The starting design is an antibody Fv modelled against a mostly helical face of HigA, an HTH-type transcriptional regulator and antitoxin from Bacteroidota. Nothing here is measured at the bench: every structure and outcome is a computational prediction.

Target sequence: MIQTEKEYKAILHRIEKLLQNPDNIENTEAPDYIELNLSSDLVADYERAEEHYSTILYLCNKLKACTNKLT

Starting design: VH: EVQLVESGGGLVQPGGSLRLSCAASGFDIRYADMHWVRQAPGKGLEWVSAITLYVGTTYYADSVKGRFTISRDNSKNTLYLQMNSLRAEDTAVYYCARGLELIRGRATYNFVWGQGTLVTVSS VL: DIQMTQSPSSLSASVGDRVTITCQASQDISKWLNWYQQKPGKAPKLLIYDATKLETGVPSRFSGSGSGTDFTFTISSLQPEDIATYYCQQHRTLLLTFGQGTKVEIK

Backbone model:
Amino acid sequence: MIQTEKEYKAILHRIEKLLQNPDNIENTEAPDYIELNLSSDLVADYERAEEHYSTILYLCNKLKACTNKLT
Amino acid sequence: EVQLVESGGGLVQPGGSLRLSCAASGFDIRYADMHWVRQAPGKGLEWVSAITLYVGTTYYADSVKGRFTISRDNSKNTLYLQMNSLRAEDTAVYYCARGLELIRGRATYNFVWGQGTLVTVSS
Amino acid sequence: DIQMTQSPSSLSASVGDRVTITCQASQDISKWLNWYQQKPGKAPKLLIYDATKLETGVPSRFSGSGSGTDFTFTISSLQPEDIATYYCQQHRTLLLTFGQGTKVEIK
Repeated sequence: MIQTEKEYKAILHRIEKLLQNPDNIENTEAPDYIELNLSSDLVADYERAEEHYSTILYLCNKLKACTNKLT
Repeated sequence: EVQLVESGGGLVQPGGSLRLSCAASGFDIRYADMHWVRQAPGKGLEWVSAITLYVGTTYYADSVKGRFTISRDNSKNTLYLQMNSLRAEDTAVYYCARGLELIRGRATYNFVWGQGTLVTVSS
Repeated sequence: DIQMTQSPSSLSASVGDRVTITCQASQDISKWLNWYQQKPGKAPKLLIYDATKLETGVPSRFSGSGSGTDFTFTISSLQPEDIATYYCQQHRTLLLTFGQGTKVEIK
């Protein structure tokens, strides 16, 4: 699981390097294909988590505003 | 399902600027190579620019380097081409196209094209 | 840059004829070649991708073959609706390049 922005950026550049040879997307048994699949999954999970985190922060800020008025 | 719709073309004087937009639907442009390709009246197809999937590294044809800027707004699912210092030879229909799409190990590499938008650079 | 040389630049044939168009790459592009049909005022329409694969909804009279540097596009039996300009295009690299086009007409 990607945990930092530094890891995220490193994996993005790895995907770009692997895709410099488009033959890598055809051979499902090759290590480079397997790495590409795993890397693309990790990136998708990280980006989805970042979107959820942004939504949570927005809602938390609204809740803090509402809570302050009640208190 | 998959659609690309270009807009922003028009008539502009030499030295002027124009921004083209390409609205994508049916896929997420964040995970696809995106291209601009143009066709001058009565001429063949000429690649203009690309932005890579994920990283978003940008590439330009020599004929437009320093004058055109490709970009994308992933939250709006929209590709852009900022065209500055326009010349008569930039007159063309501009197409956006999706190349390689890769998401969760699933690759799609049949190209998809928009309808095009006409840019005319004339005095 | 990978140069794409397409031949012939134009041809005329009768309805029902077999039509063959060739495309030669300046370097090895594996199978990463597309064939497009374009009619006046319209966007290019993808017919064949990755040298040999027929796009969904495209009639089976269209076919492609080849790999490496030499590629062939064939219409097995020319129909009146096939009047168009045809292009090859490599996508081995992000710097896409196109053949100059082949205009197909009916005699």

Numbering runs sequentially along each chain. In CDR-H2, heavy L53, Y54 and V55 cover a largely hydrophobic patch around target L12, I15, L19 and V43, while heavy R30 and Y31 in CDR-H1 meet target E47. In CDR-H3, heavy R104 forms salt bridges with target D41 and D45, and heavy A107 and Y109 rest on target I25. Light S30, K31, W32 and R92 gather around the target stretch from Q20 to E26. This design is the first template, meaning the best design so far, on which each candidate is built.

## Candidate 1

If the binder takes on heavy G105L and light R92Y, its engagement is predicted to be severely impaired. In the template, heavy G105 makes a backbone hydrogen bond to target S40, and light R92 bonds to the target Q20 backbone and lies against P22. The candidate cannot be placed reliably, so its contacts cannot say which substitution is responsible.

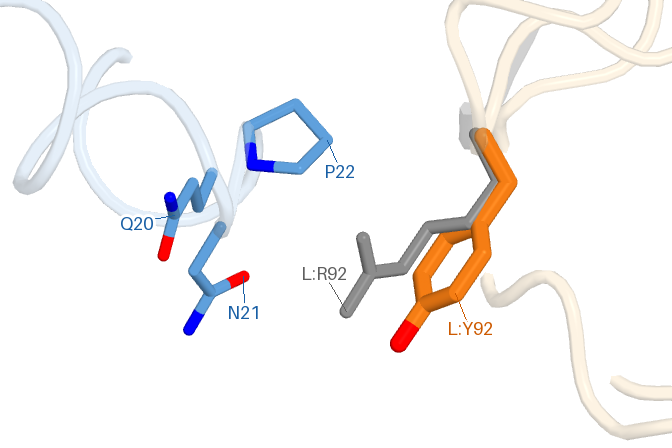
Light R92Y, overlaid on the template pose near target Q20, N21 and P22, with the old side chain gray, the new one orange and target residues blue. Dashes in these pictures mark polar contacts in a single prediction; the text goes by what most predictions agree on, which may be fewer bonds.

## Candidate 2

The heavy Y109F variant looks, in prediction, like a far better binder than the template. Removing the hydroxyl gives up a hydrogen bond to target E26, but the ring keeps target I25 and adds P22. A purely hydrophobic ring seems to suit these nonpolar neighbours better. This becomes the template.

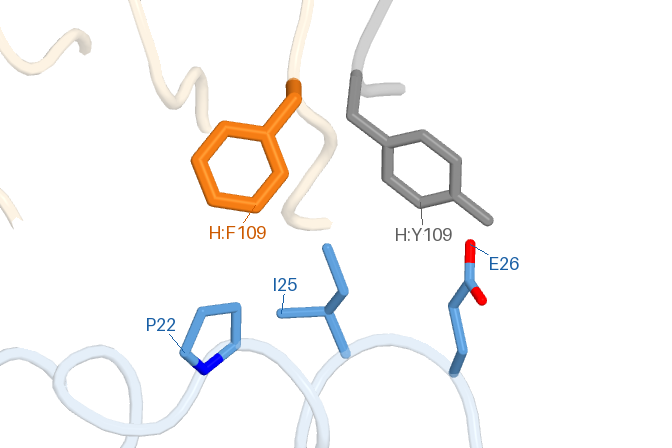
Heavy Y109F beside target P22, I25 and E26.

## Candidate 3

The heavy F109V variant is computed to engage the target less strongly than the template does. Phenylalanine spans target P22 and I25, whereas valine only grazes I25. Hydrophobic character is apparently insufficient without the reach of the ring, and phenylalanine stays.

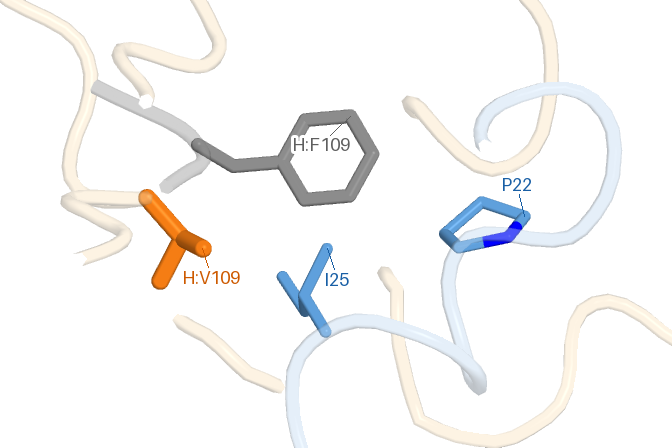
Heavy F109V beside target P22 and I25.

## Candidate 4

As far as predicted binding goes, heavy I103V with heavy G105N is strongly detrimental. Neither residue at heavy 103 holds a steady target contact. Asparagine settles against target N37, where glycine only brushes N37 and S40, and heavy R104 gains a backbone hydrogen bond to target S40. These added contacts do not explain the loss.

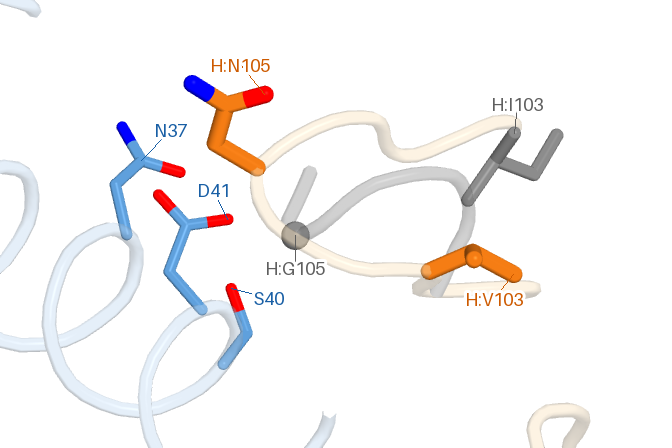
Heavy G105N and I103V near target N37, S40 and D41, with the template overlaid on the new pose.

## Candidate 5

Flag on heavy Y31D with heavy Y54I: a large predicted affinity loss. In the template, heavy Y31 hydrogen-bonds to target E47 and heavy Y54 covers target L12 and V43. No dependable pose emerges for the candidate. Aspartate might repel the glutamate, and isoleucine might cover the patch poorly, but the effects are not separated.

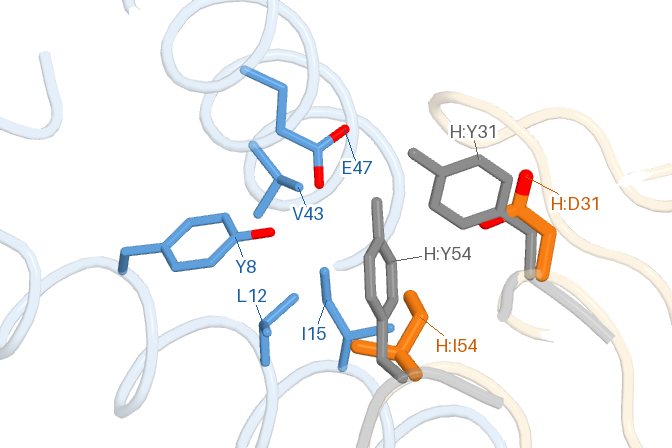
Heavy Y54I and Y31D, overlaid on the template pose near target Y8, L12, I15, V43 and E47.

## Candidate 6

With heavy L100V and heavy A107V, engagement is expected to be greatly impaired. Heavy L100 touches target L19 and I25, and heavy A107 also sits on I25. The candidate's placement is uncertain. Shortening one side chain while thickening the other may spoil a close fit.

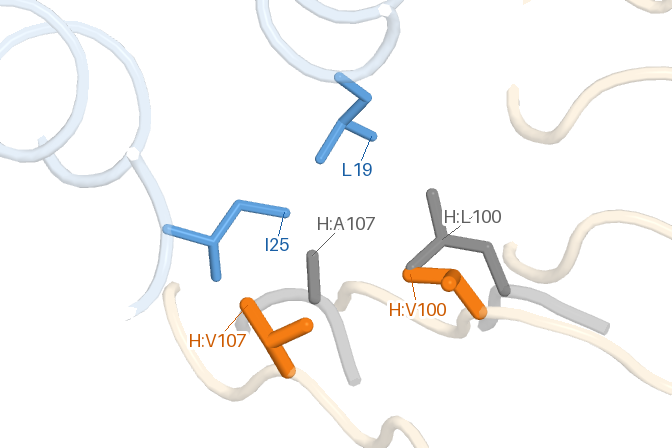
Heavy A107V and L100V beside target L19 and I25.

## Candidate 7

The variant with heavy V55M and heavy L100W is modelled as a much worse binder than the template. Heavy V55 lies along target L12, H13 and E16, and heavy L100 against target L19 and I25. Both replacements are larger, so crowding is plausible, though there is no trustworthy pose to confirm it.

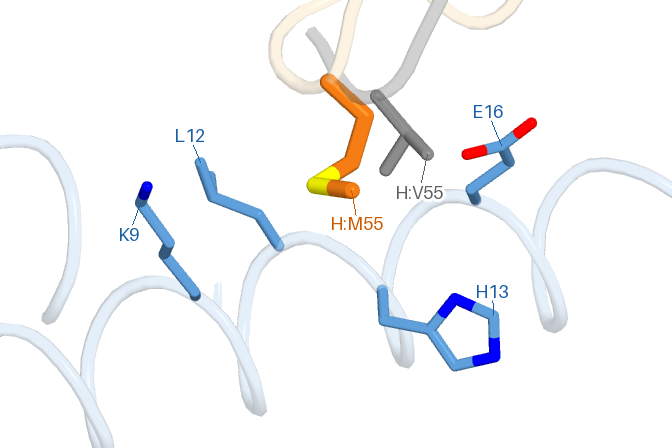
Heavy V55M beside target K9, L12, H13 and E16.

## Candidate 8

The variant with heavy V55L and light R92Y is predicted to engage more strongly than the template. Leucine keeps valine's contacts with target L12, H13 and E16, perhaps filling the space better. Tyrosine stays on target P22 but gives up arginine's bond to the Q20 backbone, and heavy F109 slips off P22. Neither substitution can be credited alone, and both enter the template.

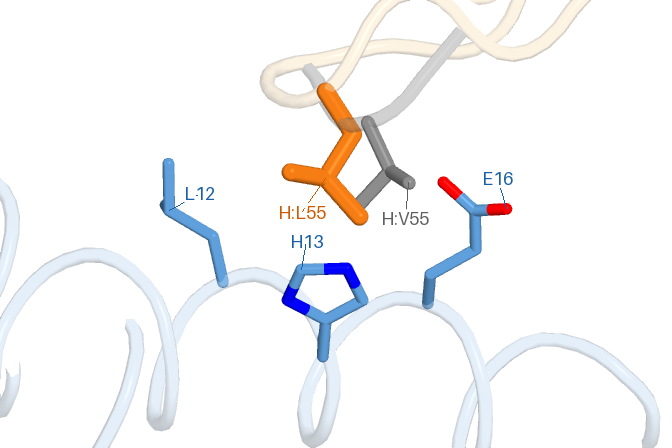
Heavy V55L beside target L12, H13 and E16.

## Candidate 9

For computed binding, heavy F109I is detrimental. Both side chains rest on target I25, so the contacts offer no clear explanation. Together with the valine result, this suggests that a flat ring fits better than a branched aliphatic group.

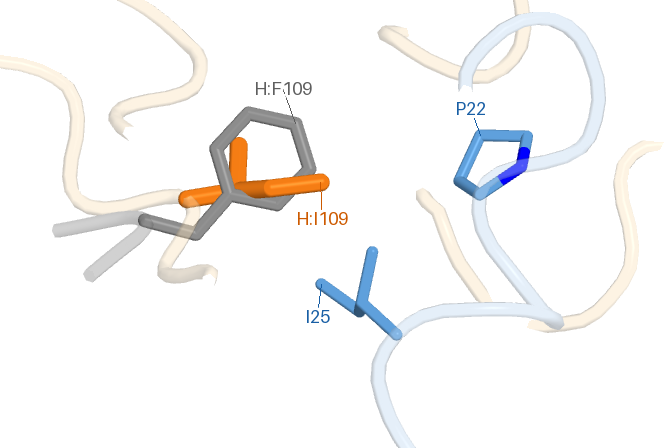
Heavy F109I beside target P22 and I25.

## Candidate 10

Flag on heavy R104K with light Y92A: a steep drop in predicted affinity. Heavy R104 pairs with target D41 and D45 and leans on A44, close to the like-charged target R48, while light Y92 covers target P22. The candidate finds no convincing pose. Lysine keeps the charge but lacks arginine's broad hydrogen-bonding group, and alanine removes a ring; either could matter.

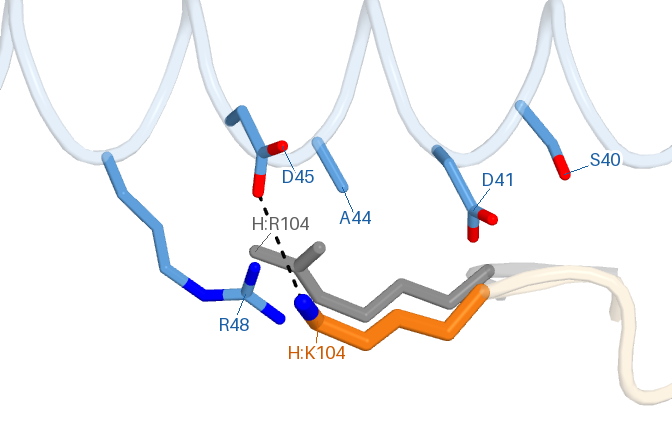
Heavy R104K among target S40, D41, A44, D45 and R48.

## Candidate 11

If the binder takes on heavy Y31S and light Y92W, its engagement is expected to be roughly preserved. Serine loses the hydrogen bond to target E47, while tryptophan keeps target P22 and extends to D23. The changes may offset each other, or both may matter little. The template is unchanged.

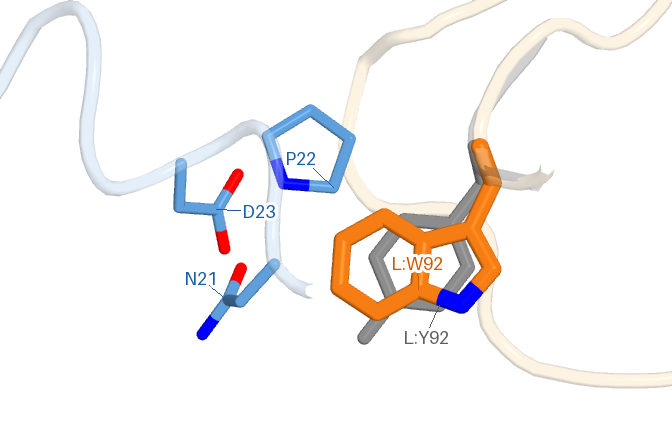
Light Y92W beside target N21, P22 and D23.

## Candidate 12

The variant with heavy G105F and light Y92R looks like a far worse binder in prediction. Phenylalanine trades glycine's backbone bond to target S40 for contact with N37 and D41. Arginine keeps target P22 and recovers the Q20 backbone bond, and heavy F109 returns to P22. Bulk at heavy 105 is a plausible cause, but the reversion may contribute.

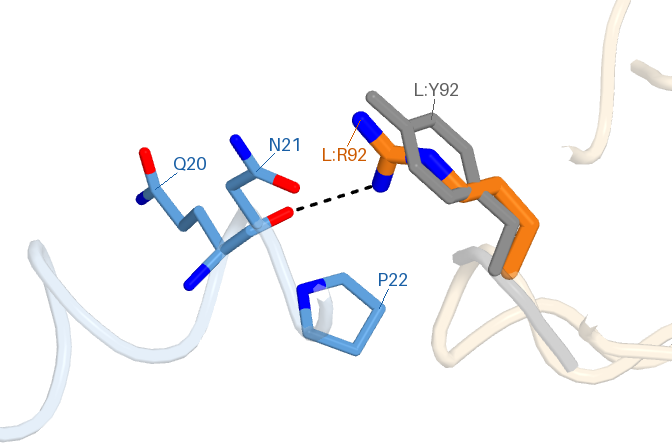
Light Y92R beside target Q20, N21 and P22.

## Candidate 13

The heavy G105M variant is computed to engage far less strongly than the template. Methionine reaches target Y33, L36 and N37, but the backbone bond to S40 disappears. Heavy L100 leaves target L19 and heavy L102 leaves target L36 and S40, although heavy F109 gains target E26. A long hydrophobic side chain here appears to unseat other parts of the loop.

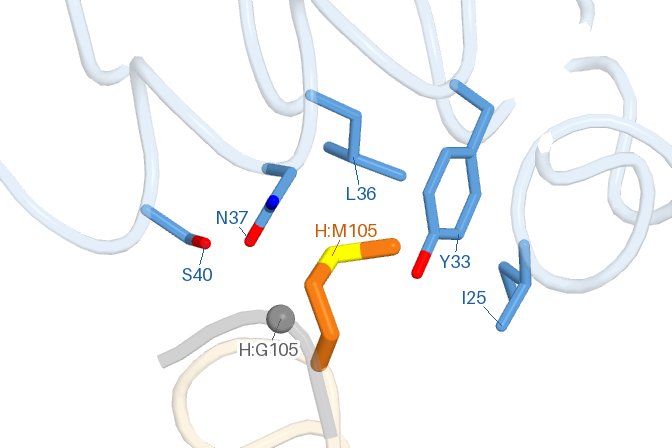
Heavy G105M among target I25, Y33, L36, N37 and S40.

## Candidate 14

As far as modelled binding goes, heavy R104W is highly detrimental. Tryptophan cannot replace arginine's salt bridges to target D41 and D45, and the candidate has no reliable placement. A bulky neutral ring probably suits this acidic patch poorly.

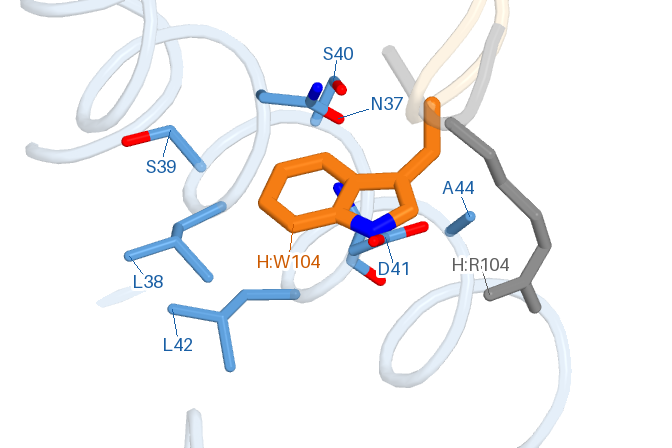
Heavy R104W, overlaid on the template pose near target N37, S40, D41 and A44.

## Candidate 15

Flag on heavy L102M with heavy G105N: a predicted affinity gain. Methionine only skims target S40, where leucine meets both L36 and S40. Asparagine rests against S40 in place of glycine's backbone bond. Heavy R106 now contacts target N37 and takes over the D41 salt bridge from heavy R104, which also leaves target A44. Heavy Y54 gains target I15, and heavy L100 loses target I25.

Heavy G105N also appears in candidate 4, with the opposite outcome, so the gain may depend on the loop rearranging in this particular context. Both substitutions join the template.

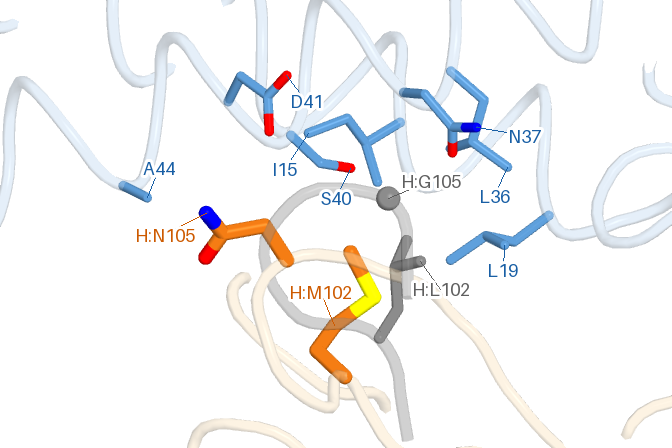
Heavy L102M and G105N among target L19, L36, N37, S40 and D41.

## Candidate 16

With heavy L53Q and heavy Y54F, engagement is predicted to be badly impaired. In the template, heavy L53 sits on target L19 and heavy Y54 on target L12, I15 and V43. The new pose is unresolved. A polar glutamine may be unwelcome against leucine, though the missing tyrosine hydroxyl could also count.

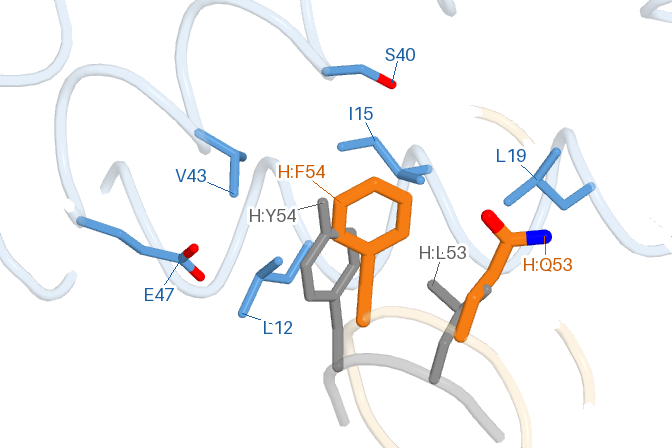
Heavy Y54F and L53Q near target L12, I15, L19 and V43.

## Candidate 17

The variant with heavy Y31R and heavy L55D is modelled as a far weaker binder than the template. Heavy Y31 bonds to target E47, and heavy L55 lines target L12, H13 and E16. No firm pose shows what replaces these contacts, but aspartate would plausibly be ill suited to a spot between a leucine and a glutamate.

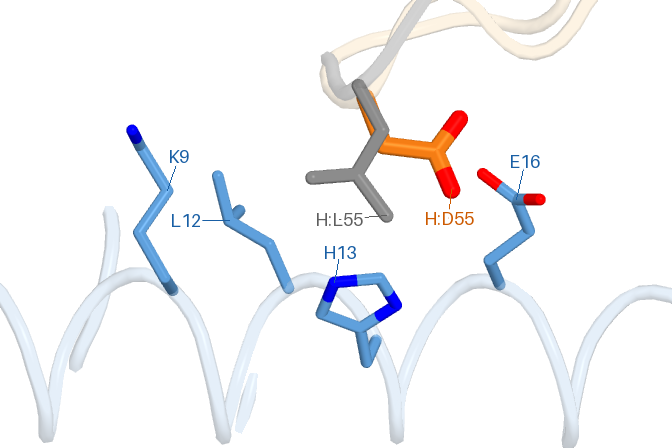
Heavy L55D, overlaid on the template pose near target K9, L12, H13 and E16.

## Candidate 18

The variant with heavy Y31F and heavy Y54N is expected to engage much less strongly than the template. Phenylalanine loses the bond to target E47, and asparagine keeps target L12 but not I15 or V43. Heavy N105 leaves target S40, and heavy R106 leaves target N37 and D41. Heavy L100, M102 and R104 pick up target I25, L19 and A44, respectively. Since candidate 11 tolerates losing the E47 bond, suspicion falls on heavy Y54N, although it is not tested alone.

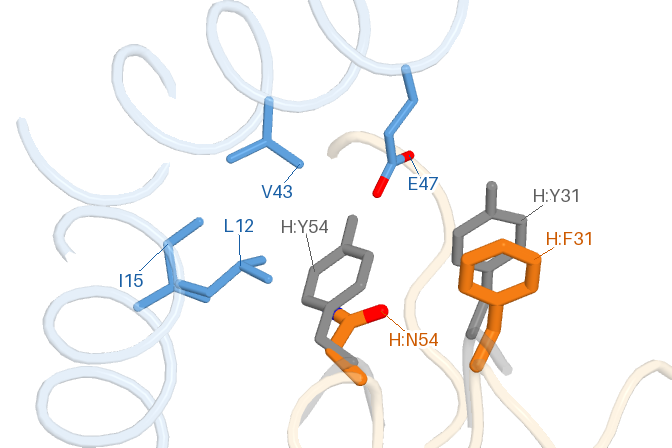
Heavy Y54N and Y31F beside target L12, I15, V43 and E47.

## The resulting design

The best design is candidate 15, which carries heavy V55L, L102M, G105N and Y109F with light R92Y. It is predicted to bind far better than the start, and its interface is modelled with confidence.

Final design: VH: EVQLVESGGGLVQPGGSLRLSCAASGFDIRYADMHWVRQAPGKGLEWVSAITLYLGTTYYADSVKGRFTISRDNSKNTLYLQMNSLRAEDTAVYYCARGLEMIRNRATFNFVWGQGTLVTVSS VL: DIQMTQSPSSLSASVGDRVTITCQASQDISKWLNWYQQKPGKAPKLLIYDATKLETGVPSRFSGSGSGTDFTFTISSLQPEDIATYYCQQHYTLLLTFGQGTKVEIK

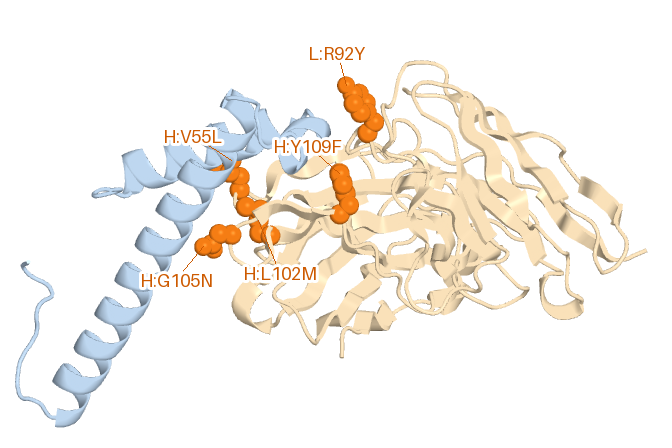
The whole final complex, with the target pale blue, the binder pale orange and side chains that differ from the start as orange spheres.

## What this target wants

Around target P22 and I25, the predictions favor aromatic cover, supplied by heavy F109 and light W32 and Y92. The clearest evidence is at heavy 109, where single substitutions put phenylalanine ahead of tyrosine, valine and isoleucine.

Over target L12, I15, L19 and V43, they favor leucines at heavy 53, 55 and 100 and tyrosine at heavy 54, although this rests on paired substitutions. Polar partners hold the acidic rim: heavy R30 and Y31 at target E47, heavy T52 and T57 at target E16, and light S30 and K31 at target D23 and E26.

Target D41 appears to want an arginine, first supplied by heavy R104 and finally by heavy R106. At heavy 105, the predictions favor glycine, or asparagine in company with heavy M102. They argue against large hydrophobic residues at heavy 105, tryptophan at heavy 104 and, more tentatively, polar or acidic replacements at heavy 53 to 55.